# Side-chain replacements in an antibody Fv modelled against a Lachnospiraceae transposase domain

The binder covered a largely helical surface of the Transposase IS111A/IS1328/IS1533 N-terminal domain-containing protein from Lachnospiraceae. This surface combined acidic and hydroxyl-bearing residues from the first half of the target sequence with a later helical stretch of basic, polar and aliphatic side chains.

Target sequence: MLMDNRSAYVNKLQGELHMAFPQYLGIFSKVTTNTSLTLLETYTSPDAFIEADKQEIVDVIKPTARFGLTYANNKYHAIIQAAHEAQAFGYIIDSNIRRIRLYISFIRKYDVKVQSKLTLLSHRK

Starting Fv: VH: EVQLVQSGAEVKKPGESLKISCKGSGYKFTDYWIGWVRQMPGKGLEWMGMISTENSETYYSEKFKVQVTISADKSISTAYLQWSSLKASDTAMYYCARILAFSSPIARYWGQGTLVTVSS VL: DIVMTQTPLSLSVTPGQPASISCRSSQSLINISGKNQLHWYLQKPGQSPQLLIYEASNRLSGVPDRFSGSGSGTDFTLKISRVEAEDVGVYYCMQSLLFIATFGQGTKVEIK

All structures and binding changes in this ranked series of variants were computed, and none was measured. Binder residues carry the prefix H: (heavy chain) or L: (light chain), and residues without a prefix belong to the target. Numbering is sequential along each chain and follows no antibody scheme. Each variant was compared with the parent sequence, meaning the best design up to that point.

## 1. H:A101T

This replacement in CDR-H3 was predicted to stabilize the complex and was carried forward. Threonine lay against E41, as alanine had. Elsewhere, H:Y32 gained packing and a hydrogen bond with E56, and H:F102 met target R108, while backbone hydrogen bonds from H:L100 to T42 and from H:F102 to E41 disappeared. The branched side chain may have helped by reseating the loop.

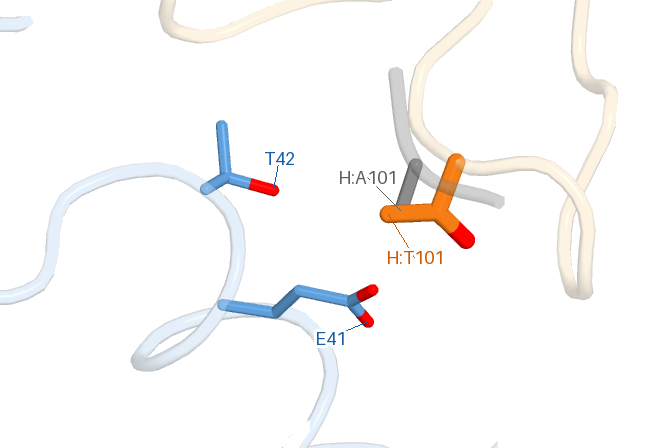
H:A101T beside E41 and T42, with the old side chain in gray, the new one in orange and target residues in blue. Here and below, any dashes link polar atoms that lie close in one sampled model; the text goes by what most predictions agree on, which may be fewer bonds.

## 2. L:L97T

Threonine at this CDR-L3 position gave a large predicted loss. Leucine had rested against Q115, whereas the variant could not be placed reliably on the target. A shorter, more polar side chain may have removed useful packing, although no dependable new contacts were available to confirm this.

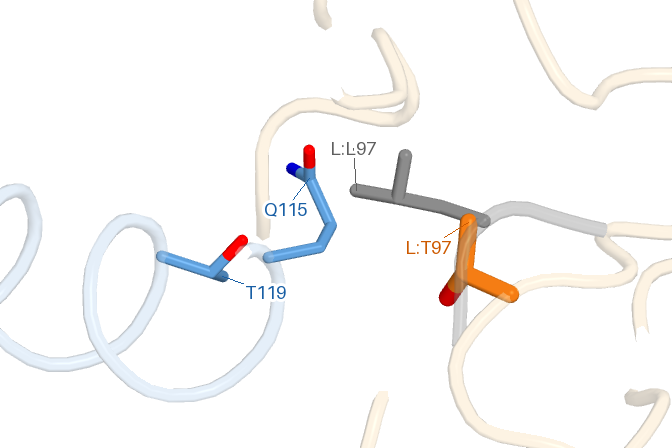
L:L97T with target residues Q115 and T119.

## 3. H:D31N

The prediction was essentially unchanged by H:D31N in CDR-H1, and the parent sequence was kept. Aspartate had formed a salt bridge with R101. Asparagine hydrogen-bonded to the same arginine and touched T42, while L:L98 lost contact with Q115. A neutral polar partner for R101 apparently served about as well as a charged one.

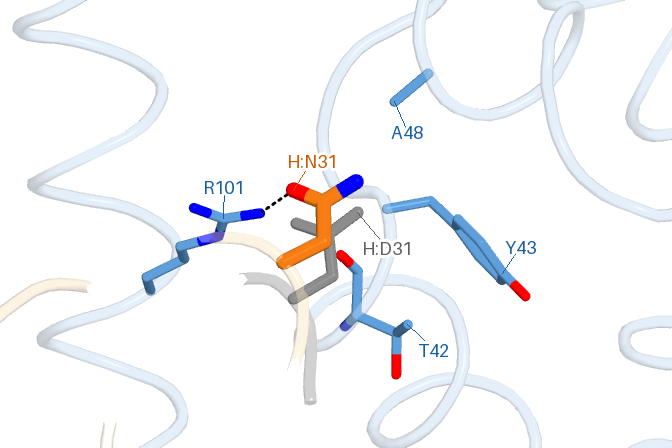
H:D31N among target residues T42, Y43, A48 and R101.

## 4. H:R98K

Exchanging this CDR-H3 arginine for lysine was predicted to destabilize the complex severely. The arginine had made a salt bridge with E56, and the variant had no trustworthy bound arrangement. Because lysine preserved the charge, the reach or hydrogen-bonding geometry of the guanidinium group probably mattered.

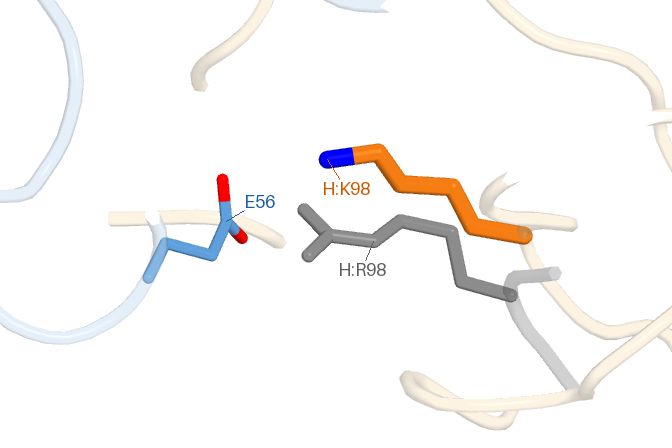
H:R98K near target residue E56.

## 5. L:S33Y

L:S33Y in CDR-L1 came out ahead in the prediction and became the parent sequence. Serine had only grazed N34, but tyrosine packed against it and hydrogen-bonded to target R108 and D111. The ring plausibly supplied both a packing surface and the length to deliver a hydroxyl to those charged residues. In addition, H:T101 gained a hydrogen bond to E41 and L:F99 met K109, while L:L60 lost its packing against D59.

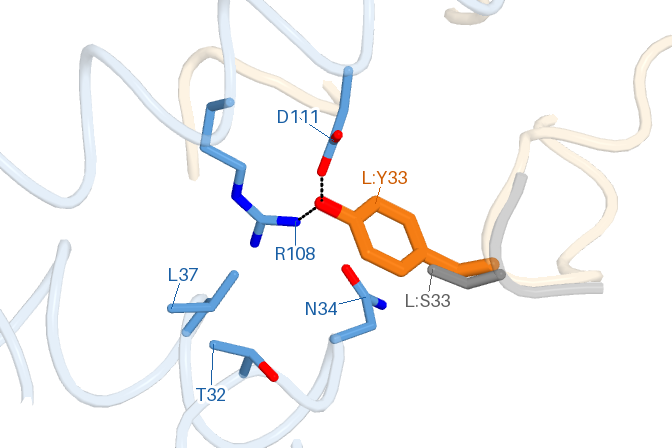
L:S33Y with target residues T32, N34, L37, R108 and D111.

## 6. H:F102W

The modelled interface deteriorated with tryptophan at this CDR-H3 position. Phenylalanine had lain against E41 and target R108, whereas tryptophan contacted S105, R108 and K109. The larger ring thus gave up E41 for more of the basic helix, which may have been a poorer fit.

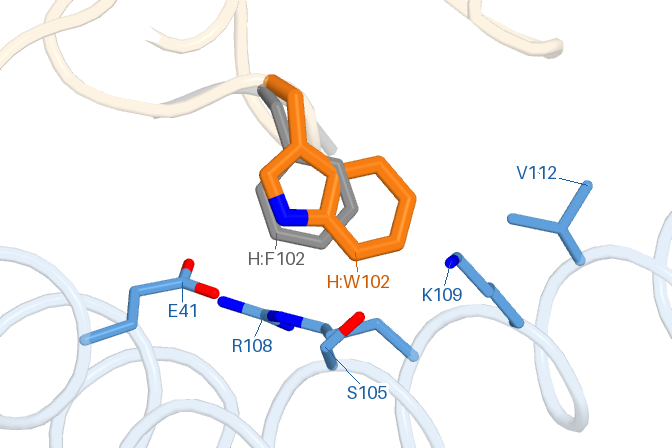
H:F102W among target residues E41, S105, R108, K109 and V112.

## 7. H:S103P

Proline at the next CDR-H3 position was expected to hurt greatly. Serine had packed against target R108 and hydrogen-bonded to it; proline touched R108 and V112 without that bond. Although the H:F102 backbone gained a hydrogen bond to R108, H:T101 lost its own to E41, and packing lapsed between H:Y32 and Y43 and between L:Y54 and D59. Both the missing hydroxyl and the constrained backbone could have contributed.

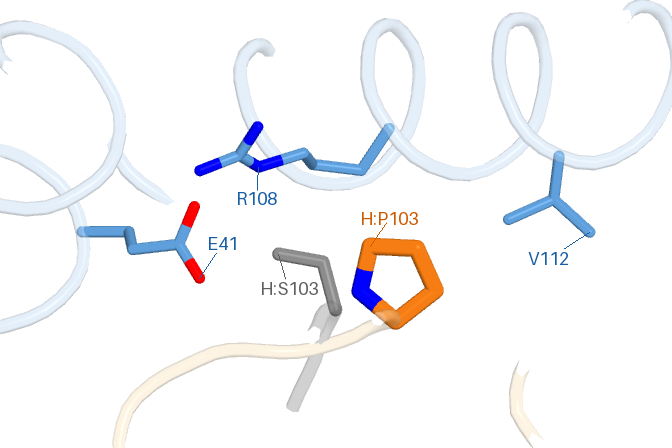
H:S103P beside target residues E41, R108 and V112.

## 8. L:Y33R

With arginine in place of the CDR-L1 tyrosine, the variant fell far behind in the prediction. Tyrosine had engaged N34, R108 and D111 of the target, but no reliable binding mode emerged for the variant. Arginine might in principle have paired with D111, yet losing the ring and bringing positive charge near R108 were plausible penalties.

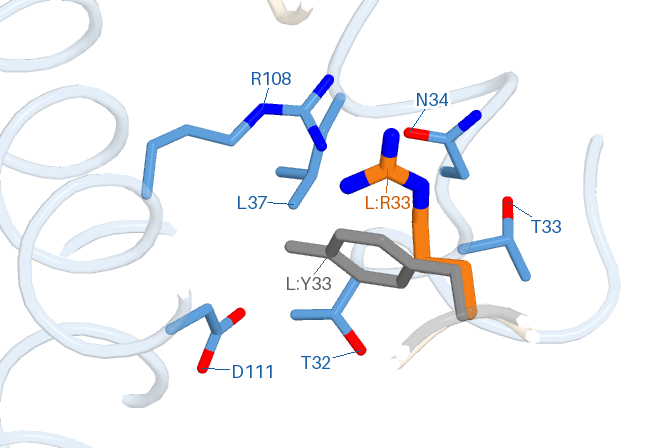
L:Y33R laid onto the pose of the parent sequence, with target residues T32, T33, N34, L37, R108 and D111.

## 9. L:Y33N

Asparagine at the same position also produced a large predicted loss. It retained packing against N34 but lacked tyrosine's hydrogen bonds to target R108 and D111. The bond from H:T101 to E41 and the contact of L:L98 with Q115 also vanished. The amide was probably too short to span the site.

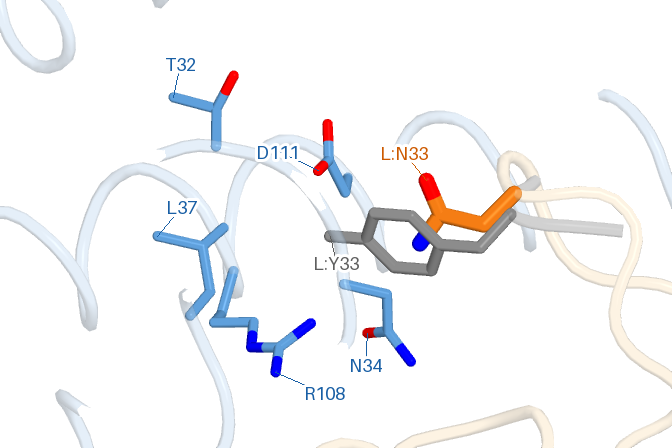
L:Y33N with target residues T32, N34, L37, R108 and D111.

## 10. L:L60V

This CDR-L2 replacement was predicted to destabilize the complex. Leucine and valine each made only marginal contact with D59, so the contacts did not explain the result.

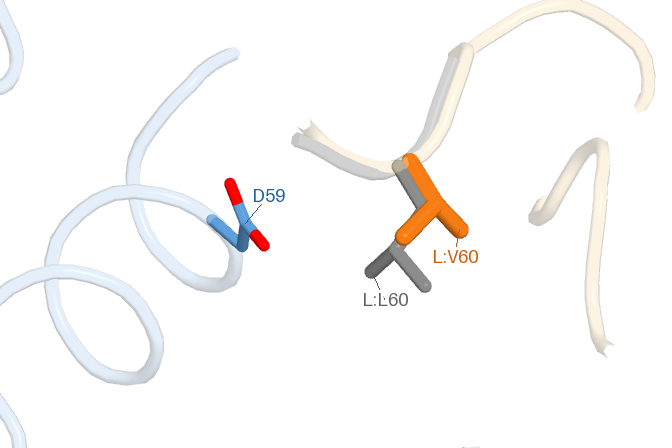
L:L60V near target residue D59.

## 11. H:L100N

H:L100N in CDR-H3 came out about level in the prediction and was not retained. Leucine had packed against V60 and made a backbone hydrogen bond to T42. Asparagine merely brushed both, while H:D31 gained contact with Y43. Either the leucine's contacts contributed little or the new packing offset their loss.

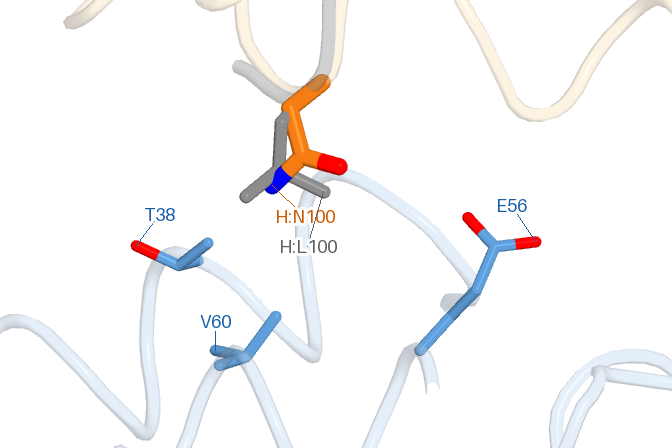
H:L100N among target residues T38, E56 and V60.

## 12. H:E54Y

A large predicted gain followed H:E54Y in CDR-H2, and this variant became the parent sequence. Glutamate had formed a salt bridge with R101. Tyrosine instead lay against target I97, R98 and R101, and L:L98 gained contact with V112. Arginine offers an aliphatic stem and a flat guanidinium face as well as a charge, which may explain why this basic patch suited an aromatic ring better than a carboxylate.

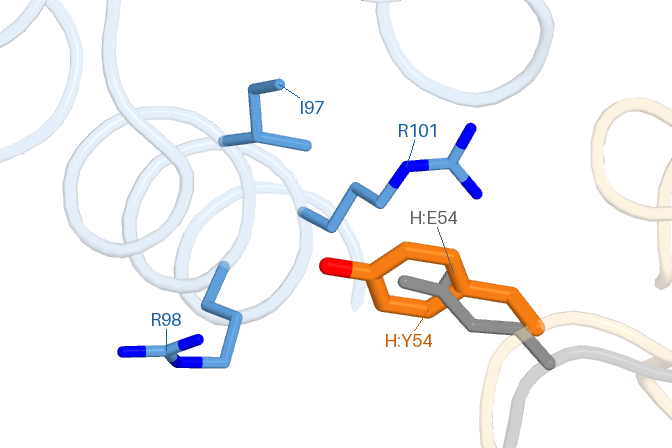
H:E54Y with target residues I97, R98 and R101.

## 13. H:S103T

Threonine at this CDR-H3 position was expected neither to help nor to hurt, so serine stayed. Serine had by then hydrogen-bonded to both E41 and target R108. Threonine kept the bond and packing with R108 but lost the bond to E41, and L:L98 no longer met V112. Together with the proline variant, this suggested that a small hydroxyl-bearing residue engaging R108 was sufficient.

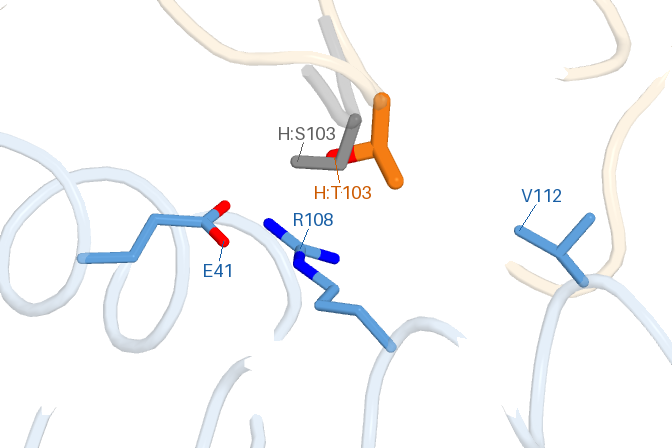
H:S103T beside target residues E41, R108 and V112.

## 14. L:F99M

The modelled interface held steady with L:F99M in CDR-L3, and the replacement was not adopted. Phenylalanine had covered K109 and V112; methionine kept only V112, while L:Y33 gained packing against target R108. A flexible hydrophobic side chain seemed an adequate substitute for the ring.

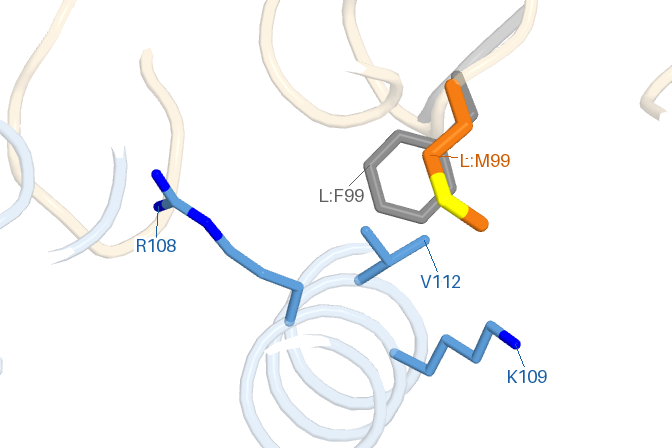
L:F99M with target residues R108, K109 and V112.

## 15. H:R108Y

Replacing this CDR-H3 arginine with tyrosine brought a predicted loss. H:R108 had lain along E56 and formed a salt bridge with D59, whereas tyrosine found no consistent partner on the target. L:L98 also lost contact with V112. This acidic patch appeared to prefer a long, positively charged side chain.

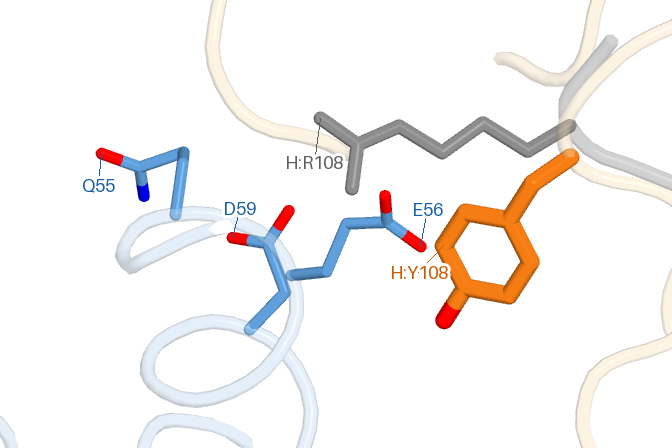
H:R108Y near target residues Q55, E56 and D59.

## 16. L:Y33T

The modelled interface deteriorated sharply with threonine at this CDR-L1 position. Like asparagine, it touched N34 but lacked tyrosine's hydrogen bonds to target R108 and D111. A hydroxyl close to the backbone, as in threonine or the original serine, apparently could not stand in for one at the far end of a ring.

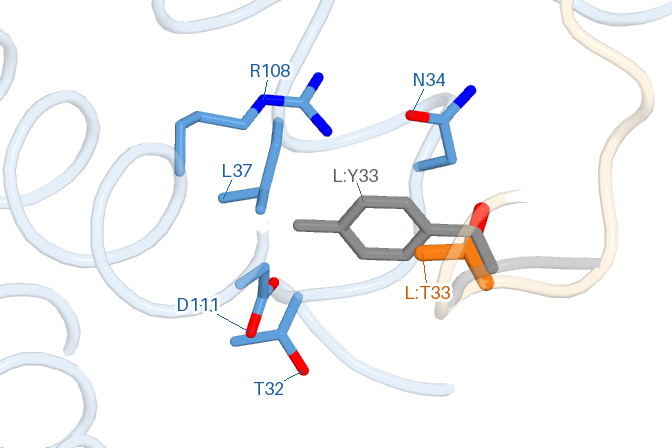
L:Y33T with target residues T32, N34, L37, R108 and D111.

## 17. H:T101L

Leucine at this CDR-H3 position was predicted to destabilize the complex strongly. Threonine had packed against E41 and hydrogen-bonded to it, while leucine contacted target R108 instead. H:S103 also lost its bond to E41, and H:Y54 its contact with I97. Since both alanine and threonine had sat against E41, leucine was probably too bulky for that position, besides lacking a hydroxyl.

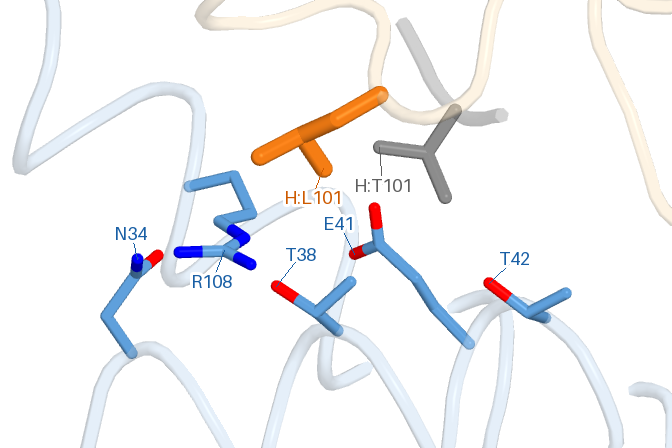
H:T101L among target residues N34, T38, E41, T42 and R108.

## Final design and predicted preferences of the target

The best design was H:A101T/H:E54Y/L:S33Y. It came out far ahead of the starting Fv in the prediction, and its interface was modelled with confidence.

Final Fv: VH: EVQLVQSGAEVKKPGESLKISCKGSGYKFTDYWIGWVRQMPGKGLEWMGMISTYNSETYYSEKFKVQVTISADKSISTAYLQWSSLKASDTAMYYCARILTFSSPIARYWGQGTLVTVSS VL: DIVMTQTPLSLSVTPGQPASISCRSSQSLINIYGKNQLHWYLQKPGQSPQLLIYEASNRLSGVPDRFSGSGSGTDFTLKISRVEAEDVGVYYCMQSLLFIATFGQGTKVEIK

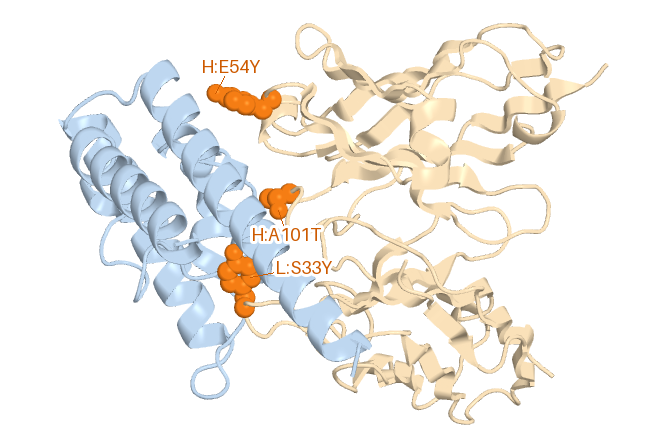
The whole final complex, with the target in pale blue, the binder in pale orange and side chains that differ from the start as orange spheres.

The predictions favored tyrosine at two sites. H:Y54 packed across target I97, R98 and R101, and L:Y33 lay on N34 while reaching target R108 and D111. At the latter site, serine, threonine, asparagine and arginine all ranked lower. Opposite the acidic E56 and D59, the predictions favored the arginines H:R98 and H:R108, and even lysine was a poor substitute for the former.

Between E41 and target R108, the preferred CDR-H3 had small hydroxyl-bearing residues flanking a phenylalanine: H:T101, H:F102 and either H:S103 or H:T103. Leucine, tryptophan and proline, respectively, were the replacements to avoid there. In the light chain, the predictions favored L:L97 over threonine against Q115 and, for unclear reasons, L:L60 over valine.

H:D31, H:L100 and L:F99 each tolerated the one alternative tried. Overall, the predictions favored a binder that offered arginines to the acidic patch, tyrosines to the basic helical stretch and compact hydrogen-bonding side chains near E41.